Binder design against a DUF3168 domain-containing protein

A tryptophan sits at the start of a loop in the DUF3168 domain-containing protein from Nitratireductor, beside strands bearing both acidic and basic side chains. This site is the target of a 92-residue minibinder. All structures and outcomes here are model predictions, untested by experiment.

Target sequence: MLAAAFELQKAVFGTLAADTGLTGALGGEKLYDLAPARTAYPYVTFGPTSTHDWSTDTEQGSEHFFTINVWANGKGRREALQLMDRIDQALMTSPFSVAGHQLVNLRREGSEIHFDEDLIAYHGLIRFRAVIEPV

Starting binder: GEEEVKKLFKALRPKHLPPSGLGPIAEKYKDLLYEILKKFLEKYGPDFEPDDLQKFIVENFKKYLKENGEPLSQDLESFFEINDYRIKKYKQ

Structure prediction before any mutation:
């Protein structure tokens, strides 16, 4: 399960980094696990994760929840929403490979957007669920 | 036979269900899934095509949901997709 979670994160970031529409809108490959202090908006971070066993008697498998965060302060909420849509399209419309594993199922669980008054920026997030089996 | 039903059911049912995510779906419908597999194997036998079993599962789940006023949730659709993959592996 830990190897699957690591490879999933790598595959997600790799897929997003390869999307020229997204990286163009970000002004570069501004995709972070832990963003540097005072990173300029907009940018994307990999958010909270959880992993659950989904094995049967004969097949190994795991269920993974992960979040992609968008941080943006341009054009009201529009920039954050546009970035969220590009992320959703990048992950949901084109299959991506997870090294040493089969991505059996990927679903968007939901999304939220709110204005953070302390940061004076919009924080958008998209939650996903993946089911993965080793190959 | 009953052994064939149990074998197929175990191929689709996780050993340890988490209390969140798809775990509650698998627990809630465990008896329904078992009865559907039993009916399928009694009617069609163990030499089935994966797509025929998958179609039978989905159709019988939808009938049950309608009869009981329950929604076809996105979680249940994910459960069907995972079962589809595992049924194909079972028949390899």
């Amino acid at each position: 399960m830990l190897a699957a979670a690591f490879e999933l994160q790598k595959a997600v970031f790799g897929t997003l980094a390869a999307d020229t529409g997204l990286t163009g809108a970000l002004g570069g490959e501004k995709l972070y696990d832990l963003a540097p202090a005072r990173t300029a908006y907009p940018y994307v971070t990999f958010g909270p994760t959880s992993t659950h066993d989904w094995s049967t008697d004969t097949e190994q498998g795991s269920e993974h929840f992960f979040t992609i965060n968008v941080w943006a302060n341009g054009k009201g909420r529009r920039e954050a929403l546009q970035l969220m849509d590009r992320i959703d399209q990048a992950l949901m419309t084109s299959p991506f490979s997870v090294a040493g594993h089969q991505l059996v199922n990927l679903r968007r669980e939901g999304s939220e957007i709110h204005f953070d008054e302390d940061l004076i920026a919009y924080h958008g997030l998209i939650r996903f669920r993946a089911v993965i089996e080793p190959v | 036979g009953e052994e064939e039903v149990k074998k197929l059911f175990k191929a689709l049912r996780p050993k340890h269900l988490p209390p969140s995510g798809l775990g509650p779906i698998a627990e809630k419908y465990k008896d329904l899934l078992y009865e559907i597999l039993k009916k399928f194997l009694e009617k069609y036998g163990p030499d089935f095509e994966p797509d025929d079993l998958q179609k039978f599962i989905v159709e019988n789940f939808k009938k049950y949901l309608k009869e009981n006023g329950e929604p076809l949730s996105q979680d249940l659709e994910s459960f069907f997709e995972i079962n589809d993959y595992r049924i194909k592996k079972y028949k390899q």

Every replacement is made in the binder. Each design is compared with its parent, the best design so far, which changes only where stated.

1. Would P14W make a stronger or a weaker candidate for binding? Far weaker, the prediction suggests. The binder's loop residue P14 packs against target W54, whereas the variant has no reliable bound structure. Tryptophan may be too bulky here, or the loop may need proline's rigidity.

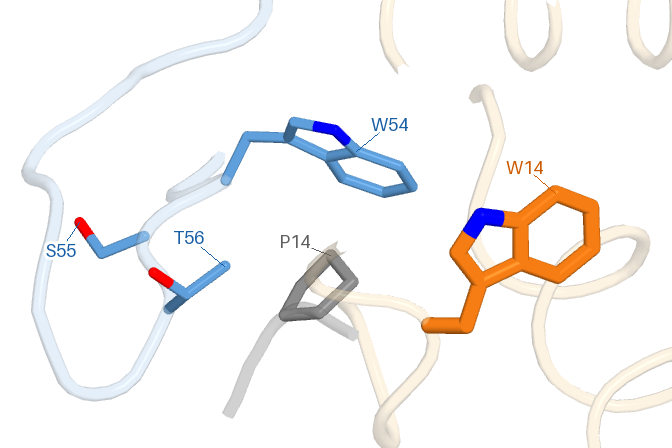
P14W overlaid on the parent's pose near target W54, S55 and T56, with the old side chain gray, the new one orange and target residues blue. In every panel, a dashed line is a polar contact in that particular model; the description keeps to bonds found in a majority of the models.

2. Should P18A go into affinity maturation? It is optional; predicted binding is essentially unaffected. Proline in this binder loop rests against target H52 and W54, while alanine reaches only H52. The W54 contact from this position appears dispensable.

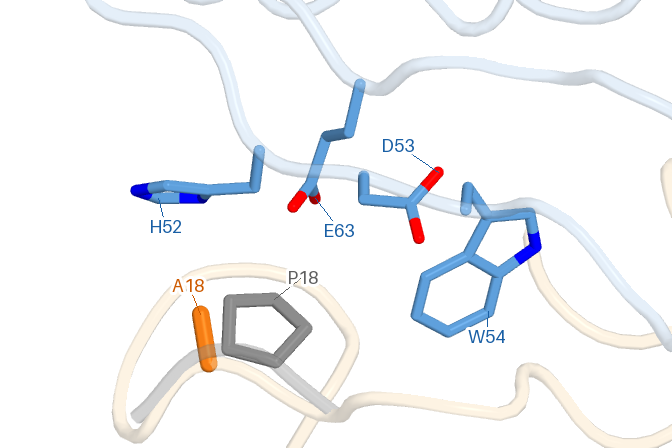
P18A with target H52, D53, W54 and E63.

3. Does R13K improve binding over the parent? No, modelled binding is on a par. The loop arginine grazes target S55 and T56, and lysine grazes only T56. Binder K10 and A26 gain contact with target D57 and W54, respectively. Keeping the charge at so peripheral a position plausibly changes little.

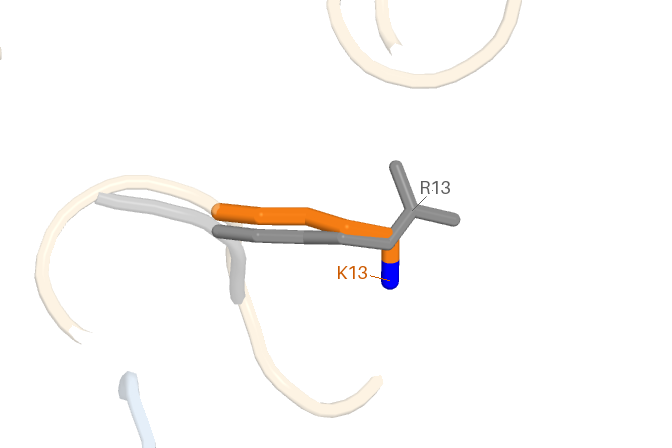
R13K, with no target residue close enough to be drawn.

4. Is the P18H variant a stronger or a weaker candidate? Stronger, by prediction, and it becomes the parent. Histidine keeps the packing on target H52 and gives up W54. Its ring may suit H52 better, but alanine has the same partner without a gain, so contacts alone do not explain the result.

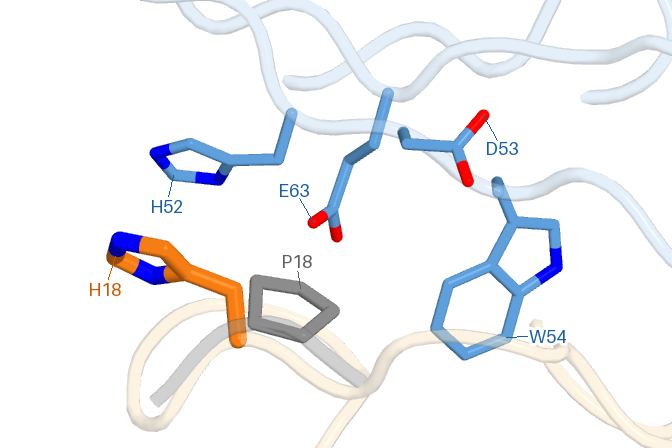
P18H with target H52, D53, W54 and E63.

5. Should H18Y, D75E and Y85N go forward together? No; they are predicted to undermine binding severely. In the parent, H18 meets target H52. On binder helix 4, D75 forms a salt bridge with target R129 near the like-charged E109, and Y85 lies against target Q102, V104 and E133. The variant cannot be placed with confidence. Losing the broad ring at 85 could matter, but no single replacement can be blamed.

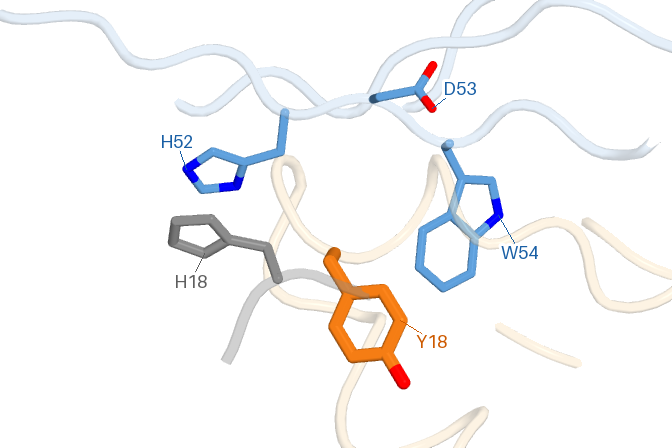
H18Y overlaid on the parent's pose near target H52, D53 and W54.

6. Compared with the parent, does S78D bind better? Yes, computed binding improves, and this is the new parent. The serine on helix 4 hydrogen-bonds to target N105, R107 and R129. Aspartate keeps the N105 bond, packs against N105 and R107, and forms salt bridges with both arginines. Binder E81 loses its bridge to R107, but a negative charge serving both arginines probably outweighs that.

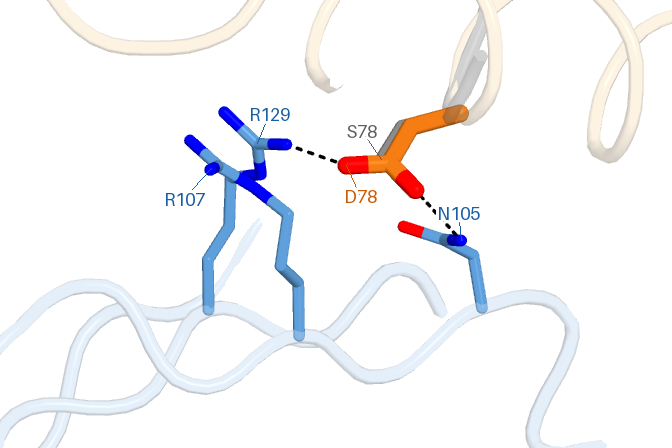
S78D with target N105, R107 and R129.

7. Would H16N strengthen or weaken the candidate? Neither; it seems equivalent in the model. The binder's loop histidine only brushes target D53, whereas asparagine packs against it and forms a hydrogen bond. An amide suits a carboxylate, though the new bond may simply replace one with water.

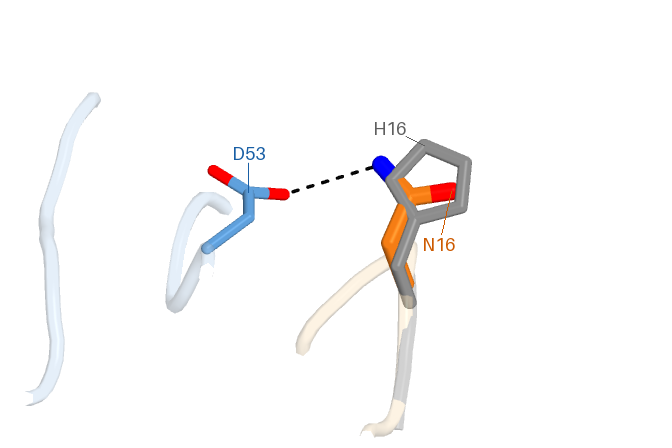
H16N with target D53.

8. Does L12Q belong in the next round? No; it is expected to weaken binding. Leucine and glutamine at this helix 1 position both make only glancing contact with target T56, so the interface offers no explanation. Leucine may help support the binder's own fold.

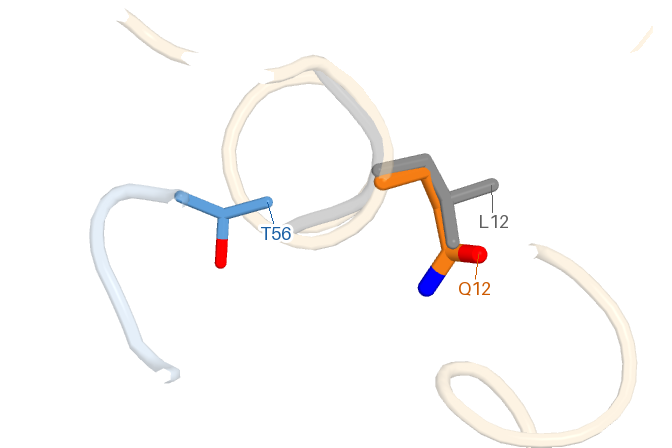
L12Q with target T56.

9. Does E81D bind better than the parent? No, predicted binding declines. Both acids hydrogen-bond from helix 4 to target N105, leaving the contacts uninformative. Aspartate is shorter and less favorable in helices, and either difference could be responsible.

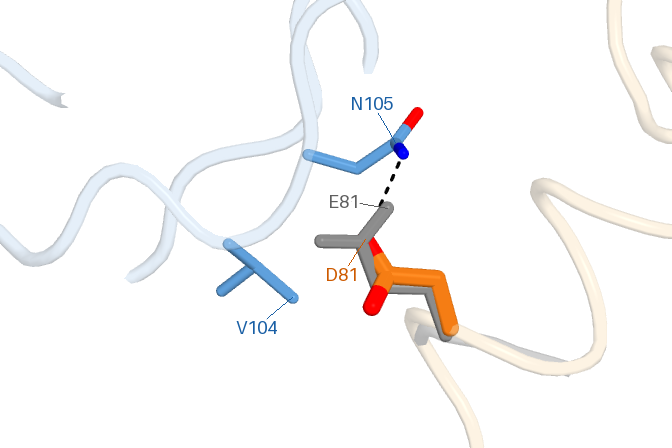
E81D with target V104 and N105.

10. Is H18D a stronger or a weaker candidate? Weaker, according to the model. Aspartate retains histidine's packing on target H52 and even adds a hydrogen bond to it. Since proline, alanine and histidine are all acceptable here, the negative charge may be the drawback, on a target surface that includes D53 and E63.

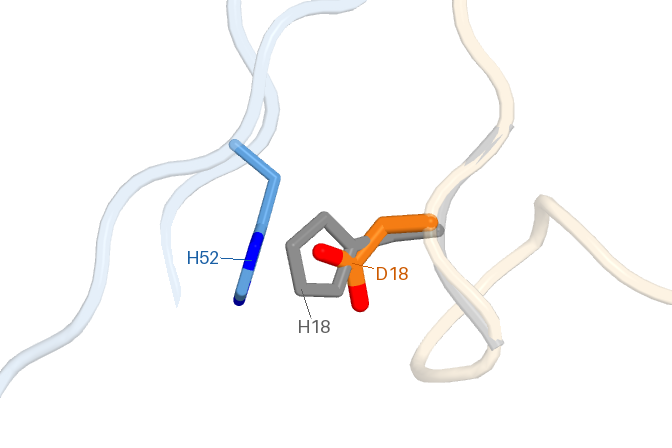
H18D with target H52.

11. Should K10W, D75F and R86N be taken forward as a set? No; predicted binding suffers greatly. In the parent, K10 on helix 1 touches target D57, and D75 pairs with target R107 and R129. R86 on helix 4 hydrogen-bonds to the backbone of target W54, packs on W54 and T56, and forms a salt bridge with E133. No dependable complex emerges for the variant. Removing charges that complement the target is a plausible cause, but the effects cannot be separated.

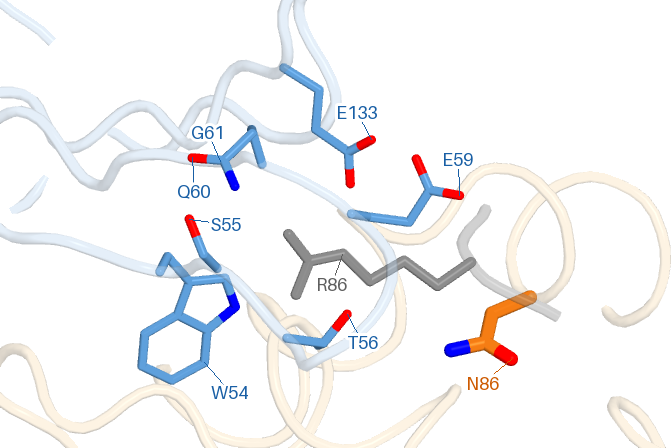
R86N overlaid on the parent's pose near target W54, T56, E59 and E133.

12. Do F9Y, H16N and L53A together improve on the parent? Yes, modelled binding improves, and all three pass into the new parent. Binder N16 again bonds to target D53, while binder R86 loses contact with target T56. Binder positions 9 (helix 1) and 53 (helix 3) have no lasting target contact before or after. H16N alone is neutral, so the others may act through the fold or in combination with it; neither can be credited individually.

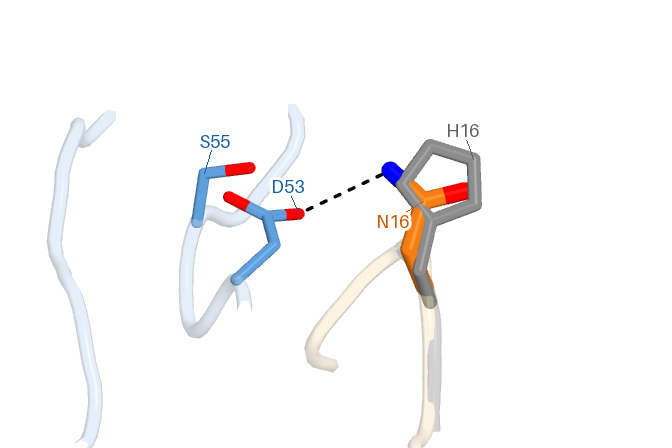
H16N with target D53 and S55.

13. On this parent, would L12Q give a stronger or a weaker candidate? Much weaker, by prediction. Both side chains again just skim target T56, and binder R86 gains packing on target W54. These contacts do not account for the drop, but a loss in both backgrounds fits a structural role for leucine.

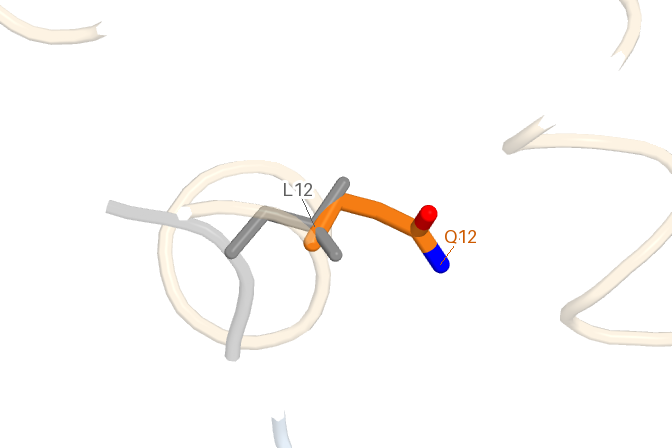
L12Q with the parent laid onto the new pose and no target residue close enough to be drawn.

14. Should L22P enter affinity maturation? No; it is predicted to damage binding badly. L22 on helix 2 packs against target W54 and R129, and its backbone hydrogen-bonds to target E63. Proline, which has no backbone NH, keeps only the W54 contact. Binder D75 also loses its salt bridge to target R129, N16 shifts its bond to the backbone of target D53, and I82 gains contact with target W54. Losing leucine's fit and the E63 bond seems to unsettle the wider interface.

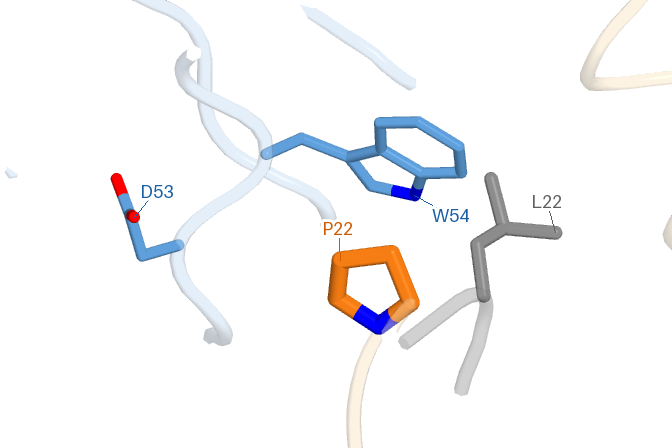
L22P with the parent laid onto the new pose, near target D53 and W54.

15. Does the combination of L12Q, L22P and K30M bind better than the parent? No, computed binding falls sharply. The parent's L12 grazes target T56 and its L22 engages target W54, E63 and R129, while K30 on helix 2 has no regular target partner. The variant's placement is uncertain. L12Q and L22P are each harmful alone, so little can be learned about K30M.

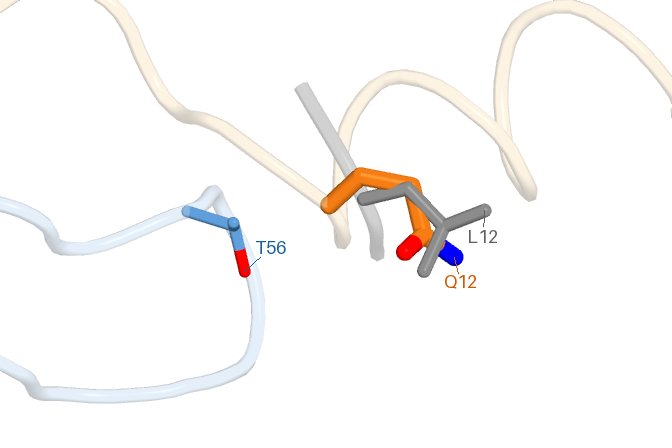
L12Q overlaid on the parent's pose near target T56.

16. Would F79L be a stronger or a weaker candidate? Neither; the predictions are about level. Phenylalanine and leucine both pack from helix 4 against target W54, suggesting that a sizeable hydrophobic side chain suffices without an aromatic ring.

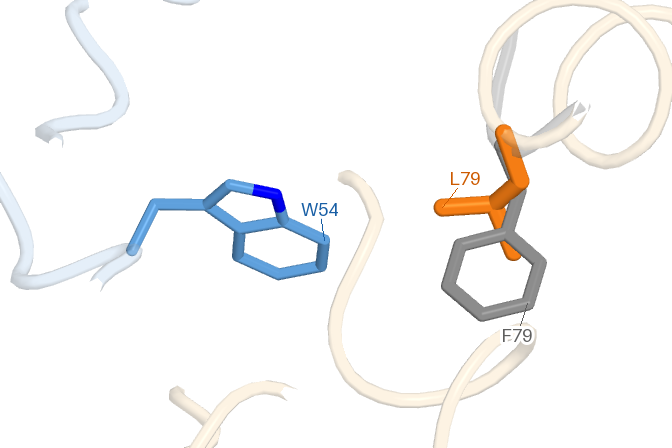
F79L with target W54.

17. Should L22V be carried forward? No; it is expected to weaken binding greatly. Valine still touches target W54 and R129, but the backbone bond to target E63 disappears. New contacts from binder H18 to target H52 and binder I82 to target W54 do not compensate. Valine and proline both lose the E63 bond, suggesting that leucine's length and shape hold the backbone where it can form.

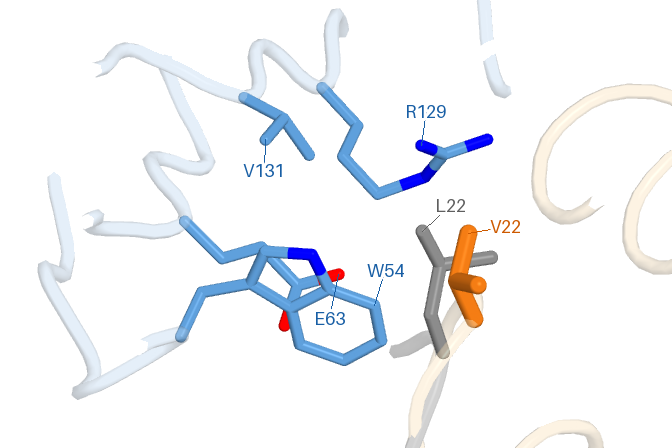
L22V with target W54, E63, R129 and V131.

The best design overall is design 12, carrying F9Y, H16N, P18H, L53A and S78D. Its interface is modelled with confidence, and it is predicted to bind far better than the starting binder.

Final binder: GEEEVKKLYKALRPKNLHPSGLGPIAEKYKDLLYEILKKFLEKYGPDFEPDDAQKFIVENFKKYLKENGEPLSQDLEDFFEINDYRIKKYKQ

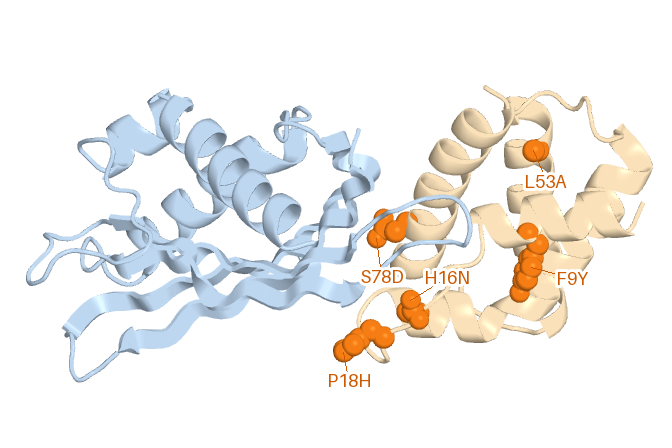
The final complex, with the target pale blue, the binder pale orange and side chains that differ from the start as orange spheres.

The predictions favor a binder that surrounds target W54 with nonpolar side chains: proline at 14, leucine at 17 and 22, and phenylalanine or leucine at 79. They also favor matching the target's charges, with aspartate at binder 78 for target R107 and R129, and histidine at binder 18 beside target H52. Binder E81 suits target N105, and L12 is worth keeping despite its slight contact.

The modelled interface also pairs binder D75 with target R129, and binder R86 and K89 with the target's E133, with K89 reaching E59 too. Binder I82 and Y85 cover the strand surface around target V104, and binder K10 and K15 form backbone bonds with the target loop. None of these positions is changed on its own, so their individual worth is less certain.

The predictions argue against tryptophan at binder 14, glutamine at 12, aspartate at 18 or 81, and valine or proline at 22. An added hydrogen bond, as at 16 or 18, does not by itself promise stronger predicted binding.